Client: The target is a glutaredoxin domain-containing protein from the Terrabacteria group.

Target sequence: MRKKWPEIIMYSRPLCSDCIRSKNFLENNHIPFKEINILENPSAKKDMKKINNGRESVPTIIINNNTVVIEPTNYELMAGITKELKITEQNN

Starting minibinder: SRMERAWRAFKRDFLNAHPEVRAELDRQGVDYRQEDPSDETYLRIIGVFLQRIRELDDDDPERAELIEGLIEHAARFARAAAARQ

Predicted complex (target, then binder):
């Protein structure tokens, strides 16, 4: 059964305005995502730092376990999601 | 500006081709006819395109067309927005 949306994982922390902006964009467009709080999850923080070349930049958003957007504007987040929708179409 | 050119291309080449999206924008009260919409307005318009993509069957050729158009235009807007600063 094909998914309507690519899988989205957002690494975040509390008191992060950019995290709130990306979260609001996803929620307002009814796009499902999983949020991982790096302050509560040291292994997830390590995984994120591996993606970020050692940095702790939030939000870091991984789409379909492929496209990574780091501290994105809503425009950049949209572009990443749309790109992964195309890959899903081509593979199915 | 880059944003203005990106917006004109989006309207001419993509938005005008999708009357159902325009009808939904009219129902939501979104002024897509303005010459230089705010980033918020543009992102609301894109959200309606995403809603239509979600509603279409995976095999519908319109779905693929919408995704291709969004890839082109969203990337153009992202580059234009970054260059604005």
């Amino acid at each position: 059964m094909r998914k309507k949306w690519p899988e989205i994982i957002m690494y975040s922390r509390p008191l992060c305005s950019d995290c709130i902006r990306s979260k609001n964009f996803l929620e307002n467009n009814h796009i499902p995502f999983k949020e991982i709080n790096i302050l509560e999850n040291p292994s997830a923080k390590k995984d994120m730092k591996k993606i970020n070349n050692g940095r702790e930049s939030v939000p870091t958003i991984i789409i379909n376990n492929n496209t990574v957007v780091i501290e994105p504007t809503n425009y950049e987040l949209m572009a990443g999601i749309t790109k992964e929708l195309k890959i899903t179409e081509q593979n199915n | 500006s880059r944003m203005e050119r990106a917006w004109r291309a989006f309207k001419r080449d993509f938005l005008n081709a999708h009357p159902e999206v325009r009808a939904e924008l009219d129902r939501q009260g979104v002024d897509y006819r303005q010459e230089d919409p705010s980033d918020e307005t543009y992102l609301r318009i894109i959200g309606v395109f995403l809603q239509r993509i979600r509603e279409l069957d995976d095999d519908d050729p319109e779905r693929a067309e919408l995704i291709e158009g969004l890839i082109e235009h969203a990337a153009r807007f992202a580059r234009a927005a970054a260059a604005r600063q």

Consultant: All structures and outcomes here are computed from models of the binding interface, not measured.

Client: The first round is L56D, in a binder loop. The starting design has no reliable placement on the target, so Leu56 has no assignable contacts. Is the predicted effect on affinity enhancing, neutral or detrimental?

Consultant: Detrimental. The variant cannot be placed reliably either, so contacts do not explain the cost of aspartate. The start remains the incumbent, our best design so far.

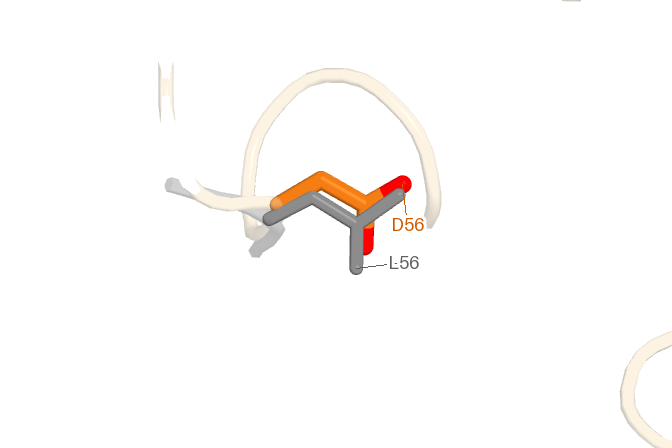
L56D, with the old binder laid onto the new pose, the old side chain gray and the new one orange; target residues, blue in close-ups, are too distant to draw. Each close-up shows one of several predicted models, with close polar atoms joined by dashes; the text counts only contacts that most of the models share.

Client: Next is D39L, in the binder's third helix, where Asp39's partners are uncertain. Would it be preferred over the incumbent for engaging the target?

Consultant: No, the incumbent is predicted to bind better. Leucine gives up a charge and the ability to accept side-chain hydrogen bonds, but the pose is too doubtful to say whether either matters.

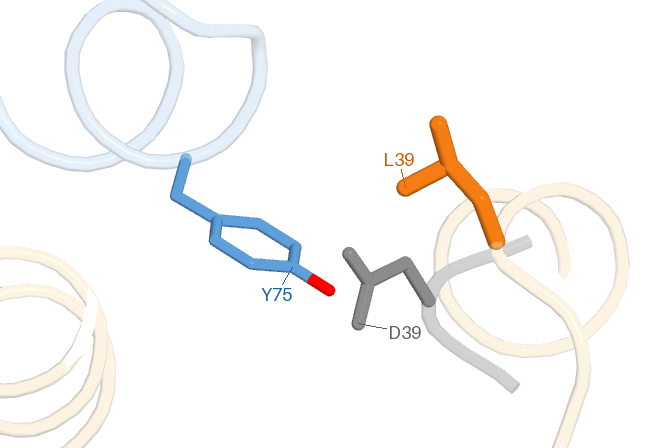
D39L beside target Tyr75.

Client: L50R in the third helix comes with I67V and E68I in the fourth, all without established contacts. In deciding what to keep, should we expect this variant to bind worse?

Consultant: Yes, it is predicted to be worse than the incumbent. Its placement stays unresolved, and this round cannot separate the three edits.

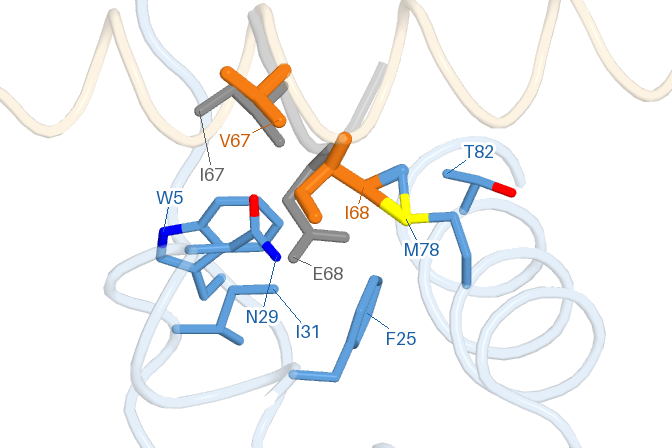
E68I and I67V, with the old binder laid onto the new pose, near target Trp5, Phe25, Asn29, Ile31, Met78 and Thr82.

Client: G47K, L56Q and E68W also replace residues with unknown partners. Do they together make a weaker binder?

Consultant: Yes, weaker in the prediction. Lysine and tryptophan add bulk to two binder helices, but no trustworthy pose emerges to show which edit is costly.

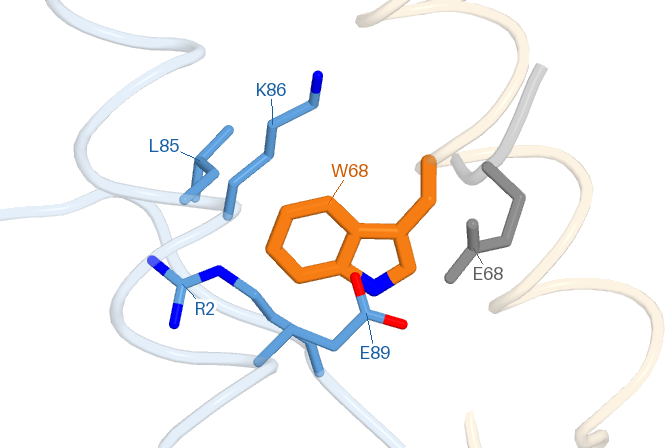
E68W, with the old binder laid onto the new pose, near target Arg2, Leu85, Lys86 and Glu89.

Client: Binder Gly47, in the third helix, has no defined contact. After G47N alone, does binding go down?

Consultant: Yes, predicted binding goes down. Asparagine adds a polar side chain where there was none, but the uncertain docking leaves the cause open.

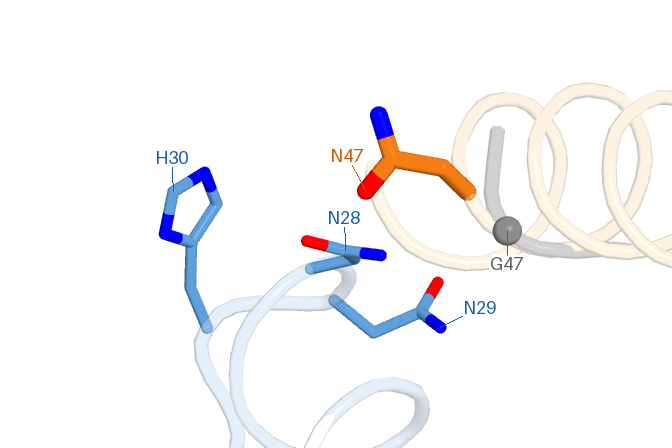
G47N near target Asn28, Asn29 and His30.

Client: Now E68I comes by itself, with binder Glu68's partners still unknown. How would you classify its effect on affinity?

Consultant: Detrimental, as computed, and again without a dependable pose. Every variant with a hydrophobic residue here fares worse, though only this one isolates the position.

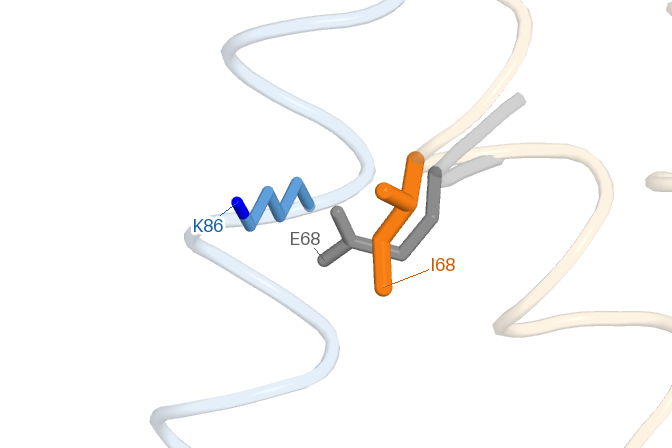
E68I beside target Lys86.

Client: L43T, L56Y and R63A alter the binder's third helix, the following loop and the fourth helix, none with clear contacts. Would this variant be preferred?

Consultant: No; neither it nor the incumbent is predicted to bind better. The pose remains unsettled, and the edits could be individually harmless or cancel out. None is kept.

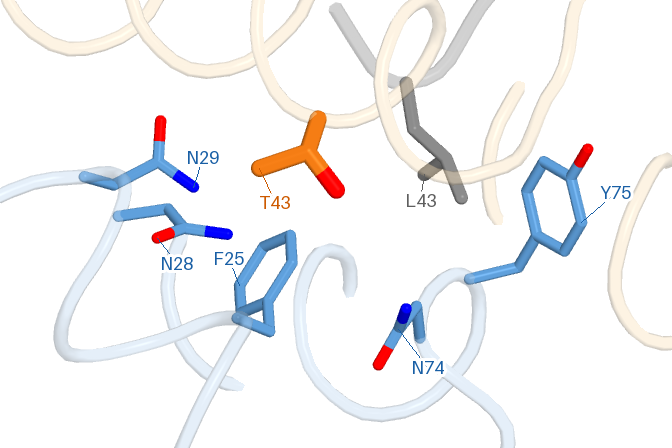
L43T near target Phe25, Asn28, Asn29, Asn74 and Tyr75.

Client: D39M returns to binder Asp39, whose contacts remain undefined. Should it bind worse than the incumbent?

Consultant: Yes, worse by prediction, with no firm placement. Both leucine and methionine lose here, which suggests that aspartate offers something a nonpolar side chain lacks.

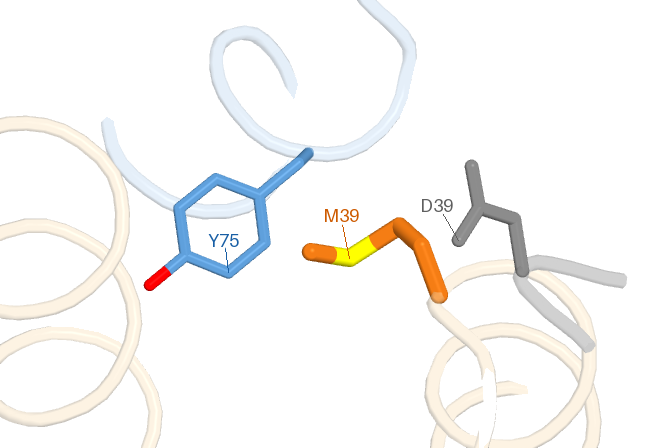
D39M beside target Tyr75.

Client: I71H changes the binder's fourth helix, where Ile71 has no assignable partner. Does it make a weaker binder?

Consultant: No, a far stronger one in the prediction, and the pose is now well defined. Binder His71 hydrogen-bonds to target Thr82 and to the backbone of target Ala79 and Lys83, while resting against Thr82 and Lys83. Histidine can donate and accept hydrogen bonds, which isoleucine's side chain cannot, and these directional contacts probably fix the binder against the target helix. This variant becomes the incumbent.

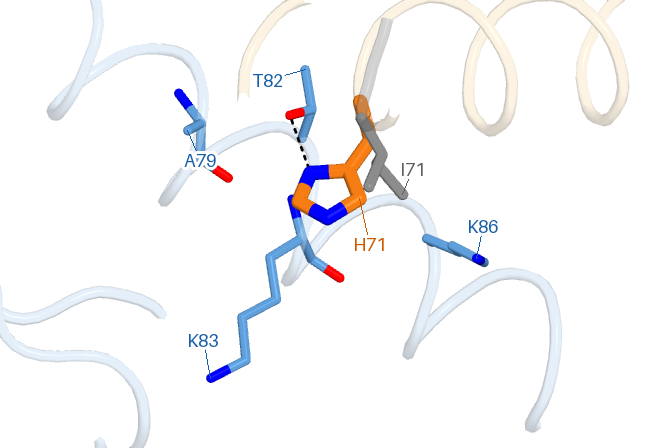
I71H with target Ala79, Thr82, Lys83 and Lys86.

Client: Binder Asp58, in the loop, lies against target Arg2 and Lys3. After D58M, does binding go down?

Consultant: No, predicted binding goes up. Met58 lies along target Lys3 and Lys4, and binder Leu50 gains contact with target Met78. An acid might seem the natural partner for this basic stretch, but lysine also has a long hydrocarbon stem, which may suit methionine. D58M is carried forward.

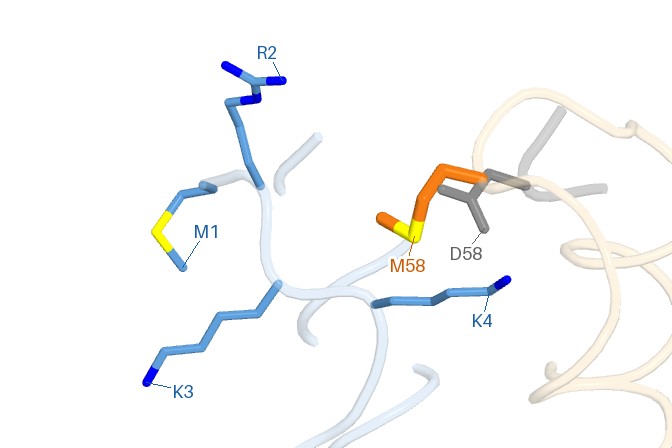
D58M with target Met1, Arg2, Lys3 and Lys4.

Client: Ile46, in the binder's third helix, touches target Met78. Is I46L enhancing, neutral or detrimental?

Consultant: Enhancing, as modelled. Leu46 reaches target Tyr75 as well as Met78. Leucine is the same size but branches farther from the backbone and favors helices more, and either property could help. The incumbent takes on I46L.

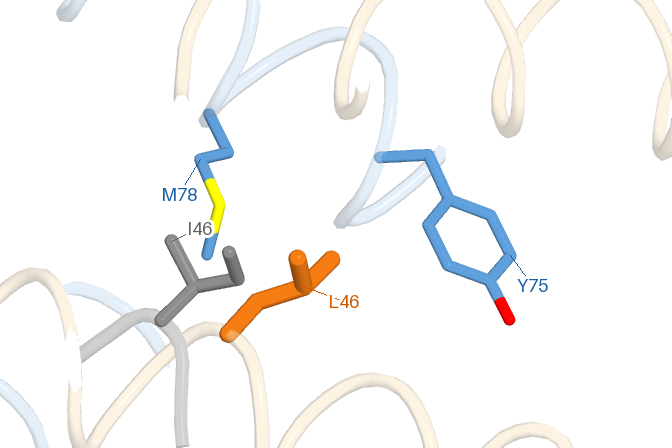
I46L with target Tyr75 and Met78.

Client: Y42V, L43M and R54M all sit in that helix. Binder Tyr42 touches target Tyr75, and binder Leu43 touches target Asn74 and Tyr75. Binder Arg54 meets target Trp5 and His30, hydrogen-bonds to the backbone of target Asn29, and bonds through its own backbone to target Lys4. Would this variant be preferred?

Consultant: Yes, it is predicted to bind better, and all three edits are kept. Val42 still meets Tyr75, while Met43 adds target Phe25 and Met78. Met54 retains the backbone bond and packs against target Trp5 and Leu85, giving up Asn29 and His30. Binder Arg63 loses its hydrogen bond to the backbone of target Lys4. Broader nonpolar packing may outweigh the lost polar contacts, but no single edit can take the credit.

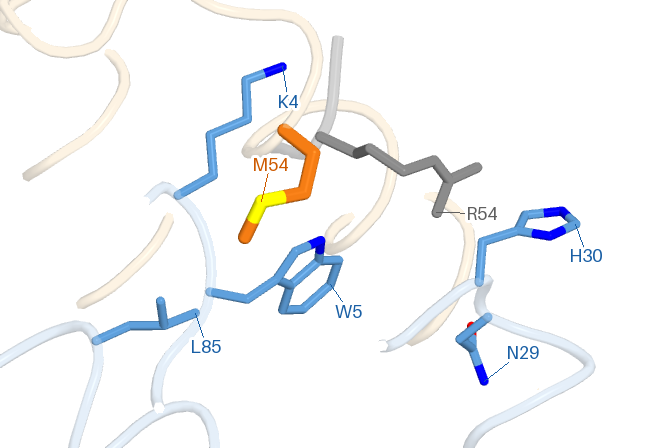
R54M with target Lys4, Trp5, Asn29, His30 and Leu85.

Client: Phe77, in the binder's fourth helix, rests on target Tyr75. Should the F77E variant bind worse than the incumbent?

Consultant: Yes, it is expected to bind worse. Glu77 still touches Tyr75, but binder Ala81 loses that ring and binder Met43 loses target Met78. A new salt bridge from binder Glu68 to target Lys86 does not make up the difference. A carboxylate is probably a poorer cover for the tyrosine ring, so Phe77 stays.

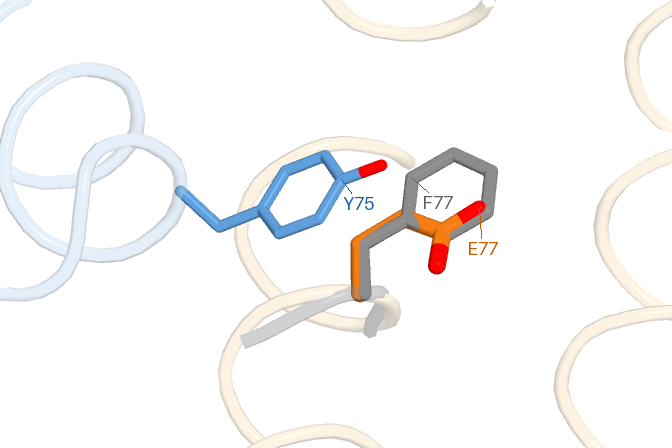
F77E beside target Tyr75.

Client: One turn along, binder Ala81 also touches target Tyr75. Does A81Y make a weaker binder?

Consultant: No, predicted binding is essentially unchanged. Tyr81 reaches target Thr73 as well as Tyr75, but extra contact near the helix end apparently adds little. The incumbent keeps alanine.

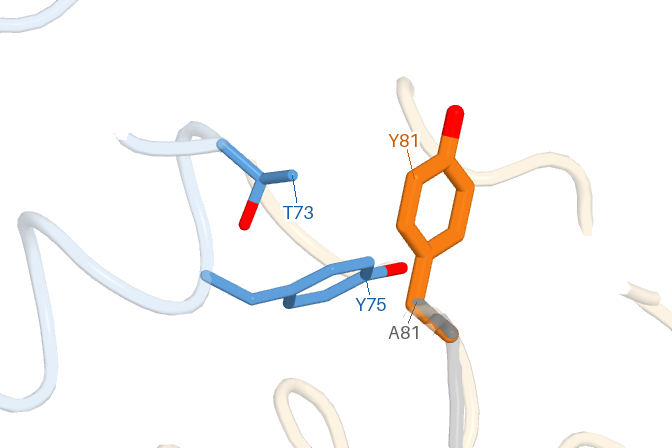
A81Y with target Thr73 and Tyr75.

Client: This round combines Q34I, M43L and M58D. Binder Gln34, in a loop, has no steady target partner. Binder Met43 touches target Phe25, Asn74, Tyr75 and Met78. Binder Met58 lies against target Arg2 and Lys4, its backbone hydrogen-bonded to Arg2. Does binding go down?

Consultant: No, it stays about level in the prediction. Ile34 finds no lasting partner, Leu43 keeps only Asn74 and Tyr75, and Asp58 just grazes target Glu89. Binder Met54 loses target Leu85, while binder Glu68 gains a salt bridge with target Lys86. That bridge may offset the losses, or methionine at 58 may matter less here than in the earlier design. The incumbent stands.

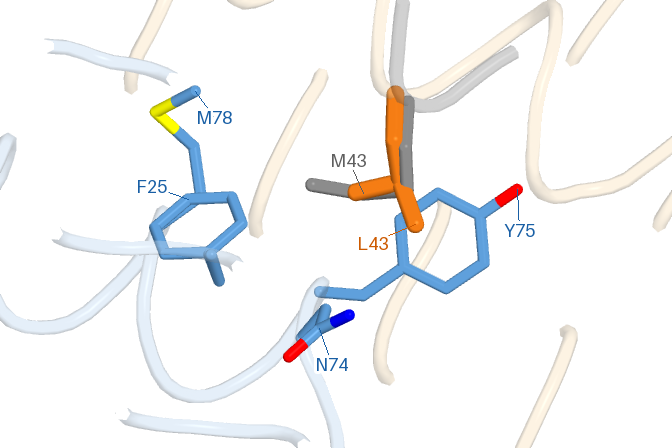
M43L with target Phe25, Asn74, Tyr75 and Met78.

Client: Next come V42R, M43Y and H71S. Binder Val42 touches target Tyr75, and Met43 has the partners just named. Binder His71 packs against and hydrogen-bonds with target Ala79, Thr82 and Lys83. How would you classify the effect on affinity?

Consultant: Detrimental, by a large predicted margin. Ser71 keeps its hydrogen bond and contact with Thr82 but loses Ala79 and Lys83. Arg42 still meets Tyr75, and Tyr43 keeps its partners except Met78. Elsewhere, binder Leu50 shifts from target Ile31 to Thr82, and binder Met3 loses target Tyr75. Serine is plausibly too short to reproduce histidine's bonds to the target backbone, although the other edits may share the blame. None is kept.

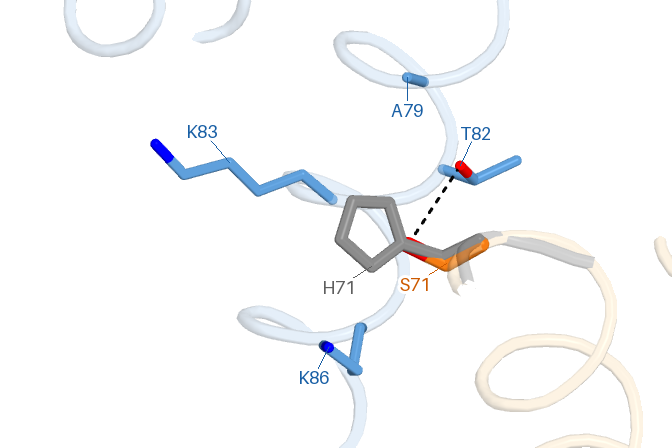
H71S with target Ala79, Thr82, Lys83 and Lys86.

Client: M43S alone replaces the binder methionine touching target Phe25, Asn74, Tyr75 and Met78. Would it be preferred over the incumbent?

Consultant: No; neither is predicted to bind better, so Met43 stays. Ser43 only brushes Asn74 and Tyr75. Binder Leu70 gains target Met78, and binder His71 loses its bond to the backbone of target Lys83. Methionine's broad contact thus seems dispensable, which hints that the earlier joint gain owes more to Y42V or R54M.

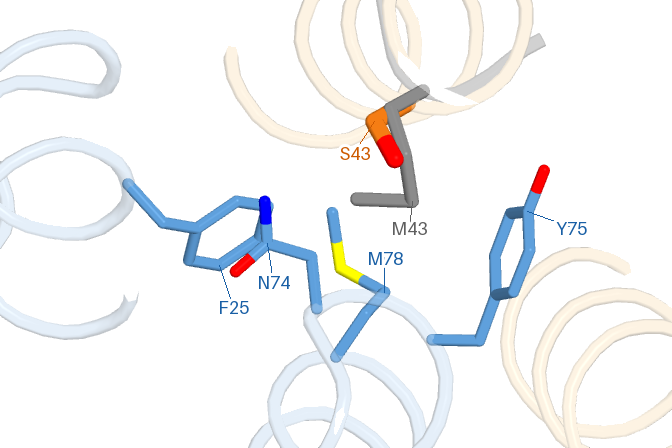
M43S with target Phe25, Asn74, Tyr75 and Met78.

Client: Which design is best overall?

Consultant: The incumbent carrying Y42V, L43M, I46L, R54M, D58M and I71H. It has a well-defined modelled interface and is predicted to bind far better than the start.

Final sequence: SRMERAWRAFKRDFLNAHPEVRAELDRQGVDYRQEDPSDETVMRILGVFLQRIMELDMDDPERAELIEGLHEHAARFARAAAARQ

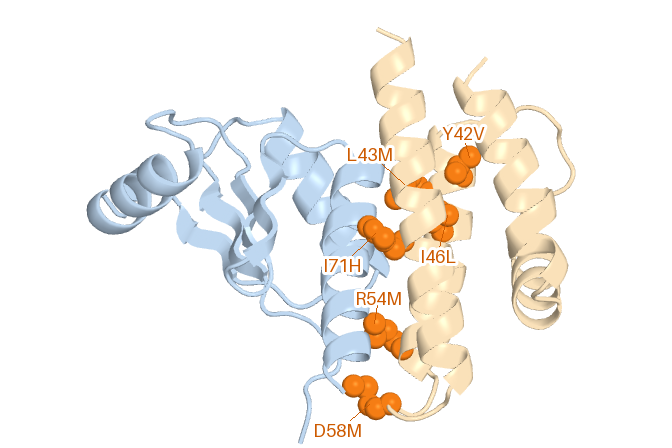
The final complex, with the target pale blue, the binder pale orange and side chains that differ from the start as orange spheres.

Client: What does this target want from a binder?

Consultant: The predictions favor a polar anchor amid mostly nonpolar packing from the binder's third and fourth helices. The clearest preference is histidine at binder position 71, hydrogen-bonding to target Thr82 and the nearby helix backbone.

Around target Tyr75, they favor leucine at binder position 46, phenylalanine at 77 and aspartate at 39. Asp39 hydrogen-bonds to that tyrosine in the final model, which may explain why nonpolar replacements lose. Binder Val42 against Tyr75 and Met54 against target Trp5 and Leu85 are supported only as part of a group. Binder Leu50 covers target Trp5, Asn29, Ile31 and Met78, but is never edited alone. Methionine at binder position 58 suits the target's basic N-terminal stretch, though its benefit may depend on context.

The predictions argue against glutamate at binder position 77, aspartate at 56, asparagine at 47 and hydrophobic replacements at 39 or 68, although all but the first come from designs without a reliable pose. Shortening His71 looks risky too. Binder positions 43 and 81 accept both small and larger side chains, so more contact there need not mean better predicted binding.